An arginine beside a patch of leucines was the landmark of this site on HptB, a histidine phosphotransfer protein from Marinagarivorans. Arginine offers a binder both a charged tip for salt bridges and a long stem to lie against.

Target sequence: MESVNLGVLAELKELLAEGFEVLVERFILDGQARIDKMQEALSAGSAEVLYAEAHGLKGSSRNVGANLLADYCGQLEAMGHAQNLAGAEPIFSAVVKEFSAVCQALQDFSVA

Starting 64-residue minibinder: SSEELRRELRRLIREVEANPGRNEAVYGIIWWAKDALDNPDATDEQLEDMIEIFEAIKRKMGLQ

The predicted pose of the binder on its target:
Amino acid sequence: MESVNLGVLAELKELLAEGFEVLVERFILDGQARIDKMQEALSAGSAEVLYAEAHGLKGSSRNVGANLLADYCGQLEAMGHAQNLAGAEPIFSAVVKEFSAVCQALQDFSVA
Amino acid sequence: SSEELRRELRRLIREVEANPGRNEAVYGIIWWAKDALDNPDATDEQLEDMIEIFEAIKRKMGLQ
Repeated sequence: MESVNLGVLAELKELLAEGFEVLVERFILDGQARIDKMQEALSAGSAEVLYAEAHGLKGSSRNVGANLLADYCGQLEAMGHAQNLAGAEPIFSAVVKEFSAVCQALQDFSVA
Repeated sequence: SSEELRRELRRLIREVEANPGRNEAVYGIIWWAKDALDNPDATDEQLEDMIEIFEAIKRKMGLQ
């Protein structure tokens, strides 16, 4: 299963031309910052912060065609909304792993 | 300044919203830029990157 939809990426590249690399870089930087904040939220037991950061990463993931990553983020978002973080750690681990795979796919597409 | 960057990004969003075409990617990028504007801690670099992305959209769409 691909971590990103290549058709979505091709559409973005056609739309943005040289701006596509700016979008990719911004996604990577934003996503890492949000993951760092999710880690802090889990450590502090802050459902509100987890909700907000997962919501943001879910949205930007969909924008780049990263549907699996968006799915994992949606699960954390729902847990944060419900103020129930039981079981969040394995889902957060999946987010971290899938984000790394998405970033690799975006960078591979950029140089192709 | 940060306030000037935010004002410029809002202007660009309004221009593109008025002529989004039928491109789903444009709507997603608008959402992302509005999310950045809603964040009082958004960095100048983040705002500048969004502005650059919107300028690219405008060039593709022939809006200036």

That arginine, the target's Arg26, and the nearby Leu12, Leu15, Leu16 and Leu23 faced binder helices 2 and 3. All structures and binding effects described here were computed by a model, not measured at the bench. Each variant was made from, and compared with, the best design so far, called the incumbent.

## Variant 1

In p.Gly28Ser + p.Gln46Leu + p.Glu52Pro, the original glycine's backbone had hydrogen-bonded to target Asn63, while the glutamine and glutamate had touched target Arg26 and Val22. The modelled interface deteriorated sharply. Serine rested against Asn63, leucine only grazed Arg26, and proline made no lasting contact. Proline may have distorted helix 3, though its effect was not isolated.

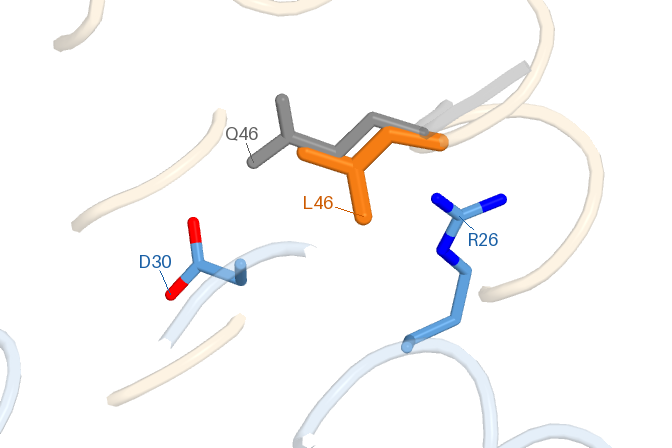
The p.Gln46Leu mutation (old side chain gray, new orange) with target Arg26 and Asp30 (blue). In every panel, a dashed line is a polar contact in that particular model; the text counts only contacts that most of the models share.

## Variant 2

The pair p.Ala56Lys + p.Ile57Leu replaced an alanine touching target Leu16 and an isoleucine touching target Leu15 and Leu16. It was predicted to diminish binding greatly. Leucine kept both contacts, but lysine exchanged Leu16 for a salt bridge with target Glu18, perhaps poor compensation for nonpolar packing.

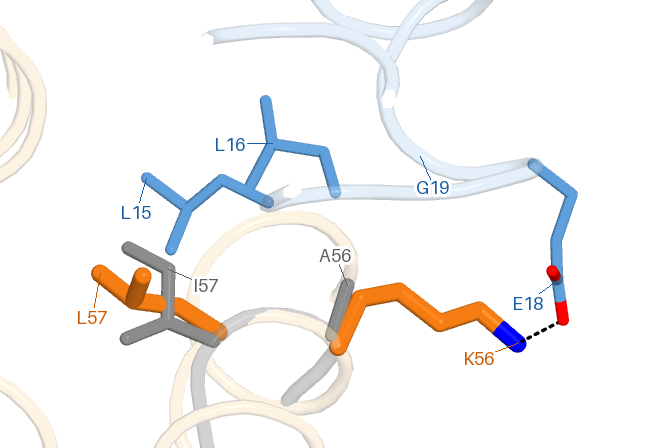
Mutations p.Ala56Lys + p.Ile57Leu with target Leu15, Leu16 and Glu18.

## Variant 3

Before p.Gln46Arg + p.Met50Tyr, the glutamine lay against target Arg26 and the methionine just brushed it. By the model, this variant was less likely to bind. Both new residues contacted Arg26. The introduced arginine paired with target Asp30 but approached the positive charges of target Arg26 and Arg34, suggesting repulsion.

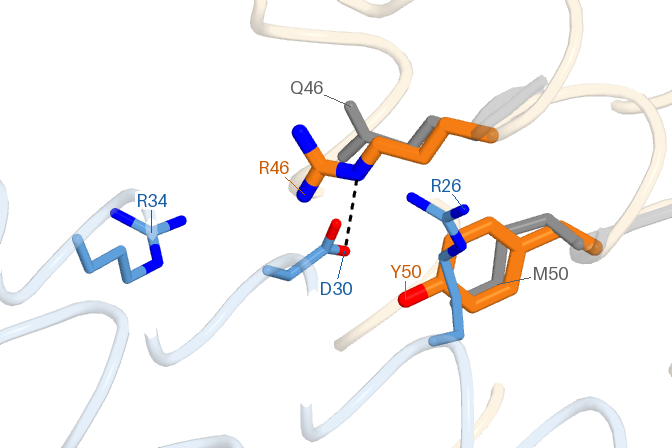
Mutations p.Gln46Arg + p.Met50Tyr with target Arg26, Asp30 and Arg34.

## Variant 4

Both isoleucines in p.Ile29Leu + p.Ile53Tyr had touched target Leu16, the latter also reaching Val22 and Leu23. The pair was predicted to be severely damaging. Leucine added target Leu12, while tyrosine kept the old partners and hydrogen-bonded to the Leu23 backbone. Binder Glu52 lost Val22, so the bulky ring may have displaced helix 3.

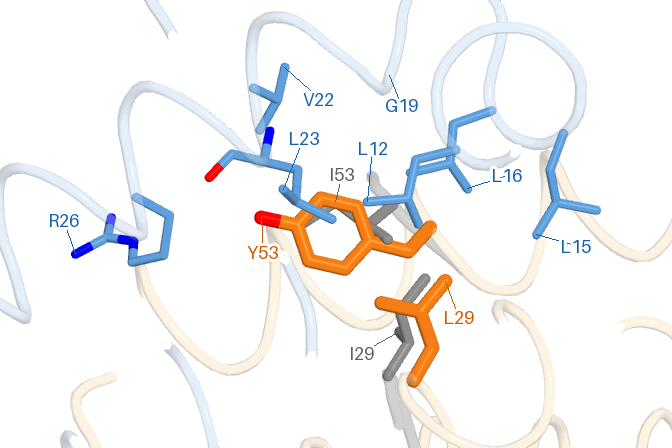
Mutations p.Ile29Leu + p.Ile53Tyr with target Leu12, Leu16, Val22 and Leu23.

## Variant 5

Next, p.Asp35Gln + p.Met50Tyr replaced the aspartate salt-bridged to target Arg34 and the methionine grazing target Arg26. Predicted binding was essentially unchanged, and the incumbent stayed. Tyrosine settled against Arg26, possibly offsetting the lost bridge. Binder Trp32 switched its hydrogen bond from target Asp30 to Ser60, suggesting that the Asp30 bond was dispensable.

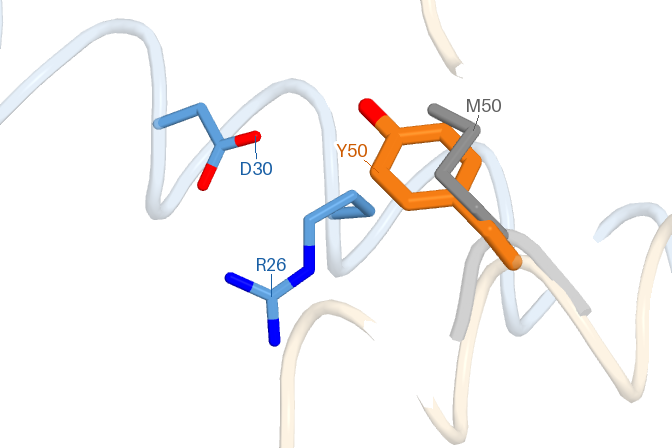
Mutation p.Met50Tyr with target Arg26 and Asp30.

## Variant 6

The combination p.Ile29Phe + p.Met50Leu + p.Ile53Val altered two isoleucines on target Leu16 and the methionine near target Arg26. The modelled interface deteriorated badly. Phenylalanine reached target Leu12, Leu16 and Leu23, but valine retained only Leu23 and leucine found no stable partner. Binder Ala25 lost Leu12. Crowding at position 29 and underfilling at 53 were both plausible causes.

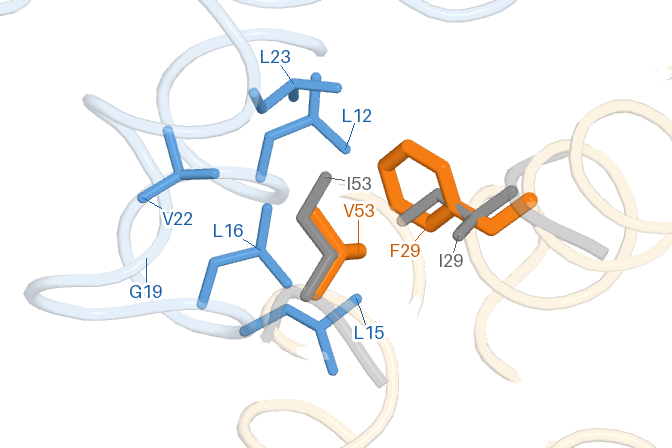
Mutations p.Ile29Phe + p.Ile53Val with target Leu12, Leu16 and Leu23.

## Variant 7

In p.Ala25Met + p.Glu45Gln + p.Ile53Ala, the old alanine had touched target Leu12, the glutamate had sat near like-charged target Glu25, and the isoleucine had spanned target Leu16, Val22 and Leu23. The model made binding far less likely. Methionine reached target Val8, Glu11 and Leu12, but glutamine merely skimmed Arg26 and the new alanine scarcely met Leu16. A hollow at position 53 probably outweighed any gain.

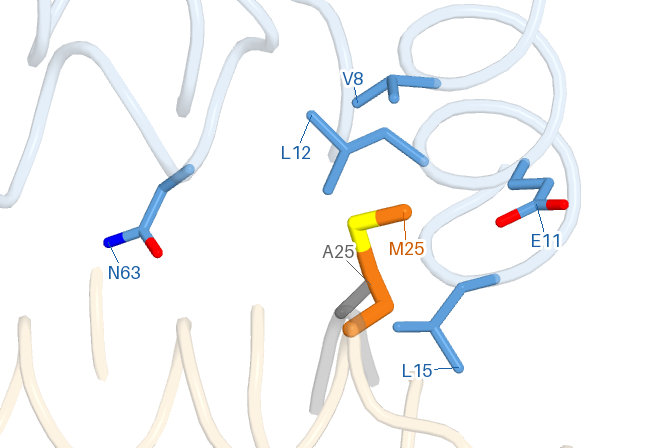
Mutation p.Ala25Met with target Val8, Glu11 and Leu12.

## Variant 8

The mutations p.Ile29His + p.Glu45Arg replaced the isoleucine on target Leu16 and the glutamate near target Glu25. They were predicted to be very damaging. Arginine bridged to Glu25 but neared target Arg26. Histidine touched target Leu23 and hydrogen-bonded to Asn63, which lost its bond to binder Gly28. A polar ring probably suited the leucine patch poorly.

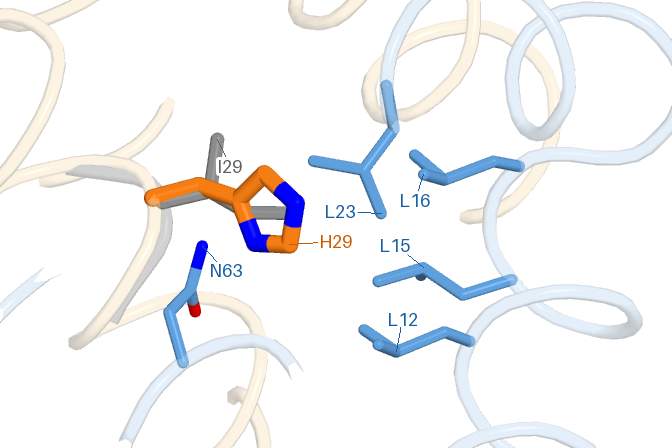
Mutation p.Ile29His with target Leu16, Leu23 and Asn63.

## Variant 9

With p.Glu45Asp + p.Ile57Thr, the glutamate near target Glu25 changed alongside the isoleucine on target Leu15 and Leu16. The pair was predicted to diminish binding. Aspartate hardly reached target Arg26, threonine kept only Leu15, and binder Ala56 also lost Leu16. The smaller, polar threonine may have left that leucine poorly covered.

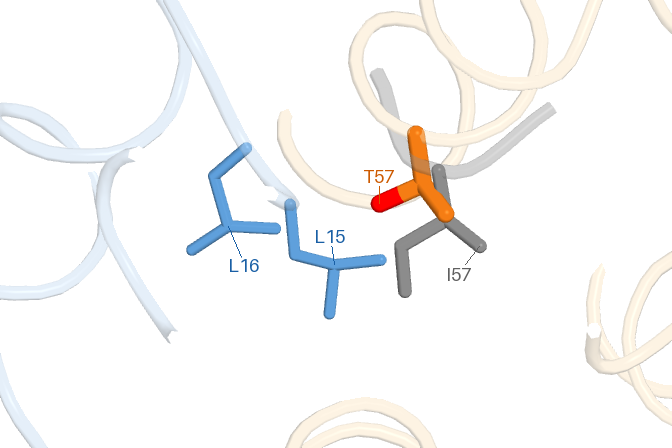
Mutation p.Ile57Thr with target Leu15 and Leu16.

## Variant 10

Of the residues replaced in p.Arg10Gln + p.Trp32Met + p.Gln64Ile, only tryptophan had consistently engaged the target, at Leu23, Arg26, Phe27, Asp30 and Ser60. The modelled interface deteriorated. Methionine touched target Leu23 and Asn63, and the other two remained unengaged. Reduced packing may have mattered in this setting, but the mutations outside the interface could also have contributed.

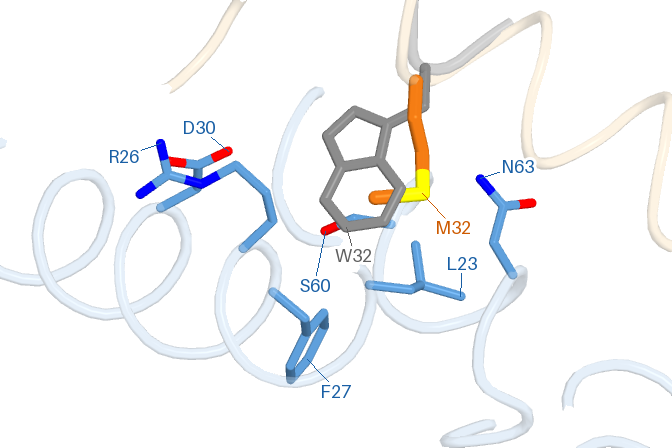
Mutation p.Trp32Met with target Leu23, Phe27, Asp30 and Asn63.

## Variant 11

The set p.Ile29Trp + p.Trp32Tyr + p.Asp35Gln changed the isoleucine on target Leu16, that same tryptophan, and the aspartate paired with target Arg34. Binding was much less likely, by the model. The new tryptophan touched target Leu12, Leu23 and Asn63 but missed Leu16. Tyrosine kept only Asp30 and Ser60 on the target, and glutamine grazed Arg34. As with other rings at position 29, binder Ala25 lost Leu12, hinting at crowding.

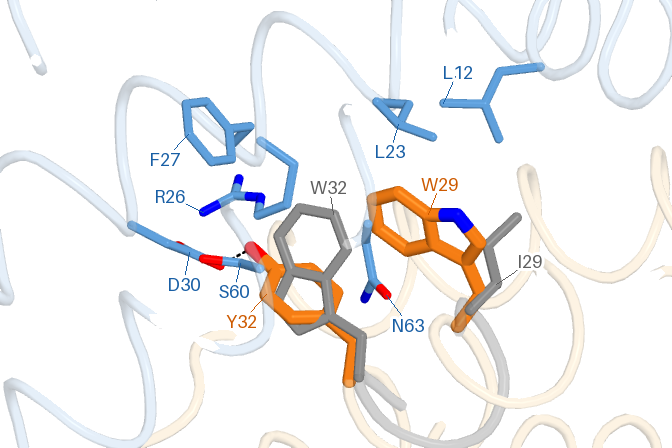
Mutations p.Ile29Trp + p.Trp32Tyr with target Leu12, Leu23, Asp30 and Ser60.

## Variant 12

Before p.Ile29Leu + p.Gln46Ala, the isoleucine touched target Leu16 and the glutamine target Arg26. The pair was predicted to boost binding and became the incumbent. Leucine spanned target Leu16 and Leu23, while alanine still met Arg26. Leucine's shape may have fitted better with binder Ile53 intact, and both new residues favor helices, but neither could be credited alone.

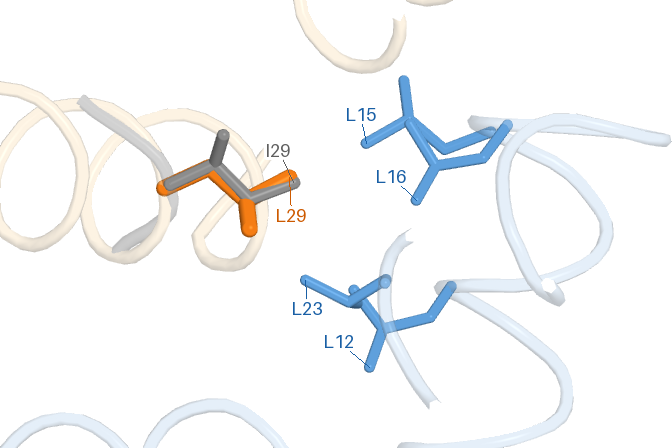
Mutation p.Ile29Leu with target Leu16 and Leu23.

## Variant 13

On this background, p.Gly28Leu + p.Ala46Tyr replaced the glycine bonded to target Asn63 and the alanine on target Arg26. They were predicted to be tolerated without clear gain, so the incumbent remained. Leucine kept the backbone bond and leaned on Asn63, while tyrosine added a hydrogen bond to target Asp30. The added contacts did not explain the flat result.

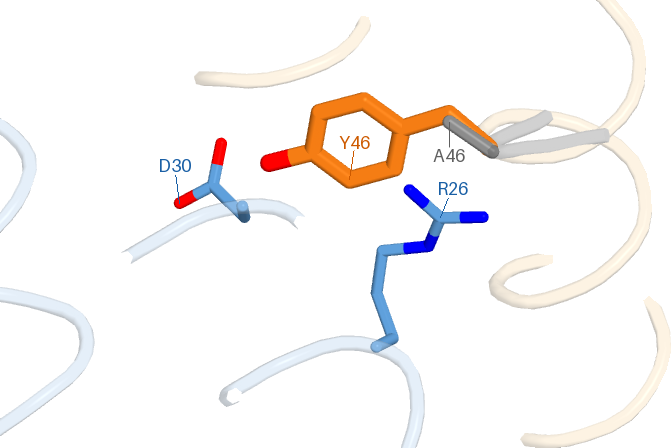
Mutation p.Ala46Tyr with target Arg26 and Asp30.

## Variant 14

In p.Trp31Asn + p.Asp49Trp, the original tryptophan had covered target Gly59, and the aspartate had touched target Val22 and salt-bridged to Arg26. The modelled interface deteriorated steeply. Asparagine made no lasting contact, while the new tryptophan met target Val22, Leu23 and Arg26 without pairing charges. Binder Asp35 also lost target Arg34. Either the missing bridges or the uncovered glycine could have been responsible.

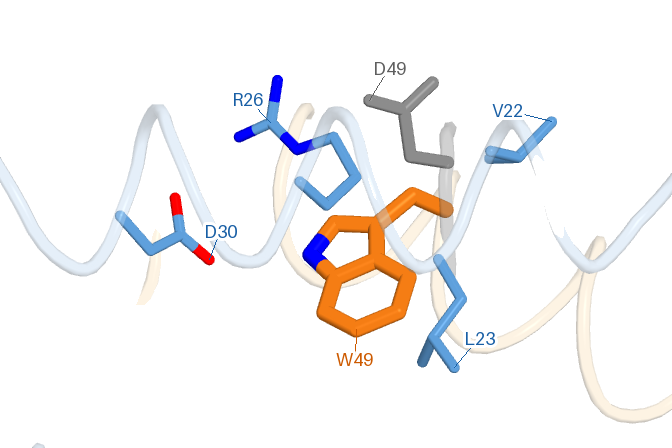
Mutation p.Asp49Trp with target Val22, Leu23 and Arg26.

## Variant 15

The combination p.Ala25Leu + p.Trp32Met + p.Met50Tyr replaced an alanine skimming target Leu12 and Leu15, a tryptophan on target Leu23, Arg26, Phe27 and Ser60, and a methionine brushing Arg26. It was predicted to be advantageous and became the incumbent. On the target, leucine met Glu11 and Leu12, methionine Ser60 and Asn63, and tyrosine Arg26. The latter two mutations had brought no gain in other combinations, so Leu25 may have helped, or the three may have cooperated.

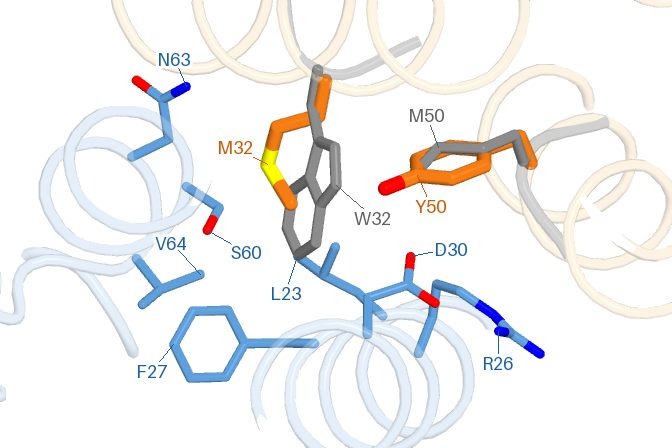
Mutations p.Trp32Met + p.Met50Tyr with target Arg26, Ser60 and Asn63.

## Variant 16

The pair p.Trp31Thr + p.Asp49Phe removed the ring over target Gly59 and the aspartate bridged to target Arg26. It was predicted to diminish binding drastically. The model could not place the binder reliably, so new contacts could not be read. As in variant 14, losing the ring, the charge or both was the likely cause.

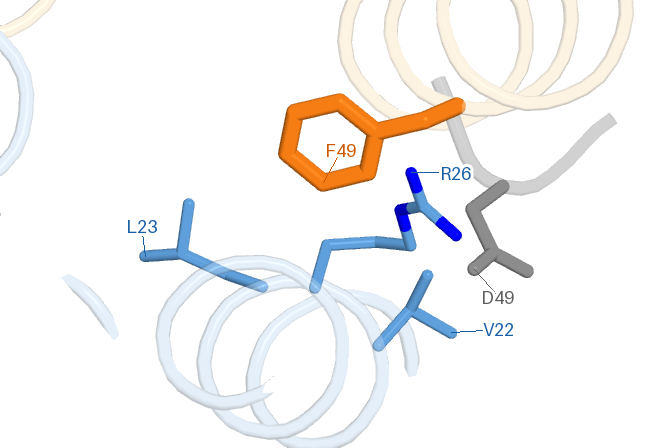
Mutation p.Asp49Phe with target Val22, Leu23 and Arg26.

## The resulting design

Variant 15 was the best overall and, by the model, far more likely to bind than the start. Its confidently predicted interface carried p.Ala25Leu + p.Ile29Leu + p.Trp32Met + p.Gln46Ala + p.Met50Tyr.

Final sequence: SSEELRRELRRLIREVEANPGRNELVYGLIWMAKDALDNPDATDEALEDYIEIFEAIKRKMGLQ

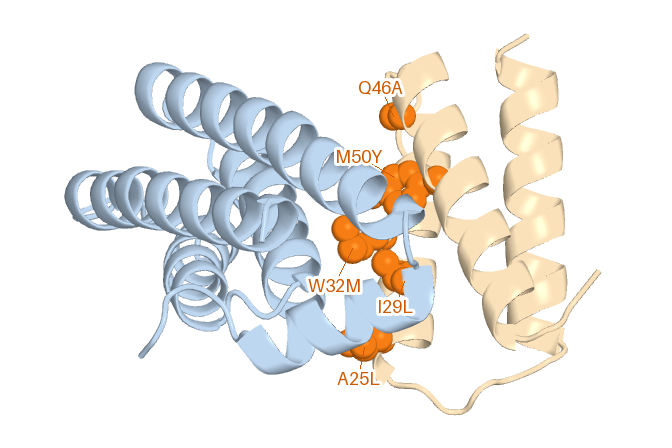
The final complex, with the target pale blue, the binder pale orange and side chains changed from the start as orange spheres.

The predictions favored aliphatic side chains over the target's leucine patch, supplied by binder Leu25, Val26, Leu29, Ile53, Ala56 and Ile57. Target Arg26 was best served by an acid at binder position 49, with Tyr50 and an uncharged residue at 46 alongside. The preferred design also kept Trp31 over target Gly59, a backbone bond from position 28 to target Asn63, and salt bridges from Asp35, Arg59 and Lys60 to target Arg34, Glu18 and Glu14. Position 32 could take tryptophan or, in suitable company, methionine.

The predictions disfavored binders with rings at 29, larger or smaller residues at 53, proline in helix 3, positive charge at 46 or 56, a polar residue at 57, or the joint loss of Trp31 and Asp49. Because mutations always came in groups, each of these preferences remained an inference.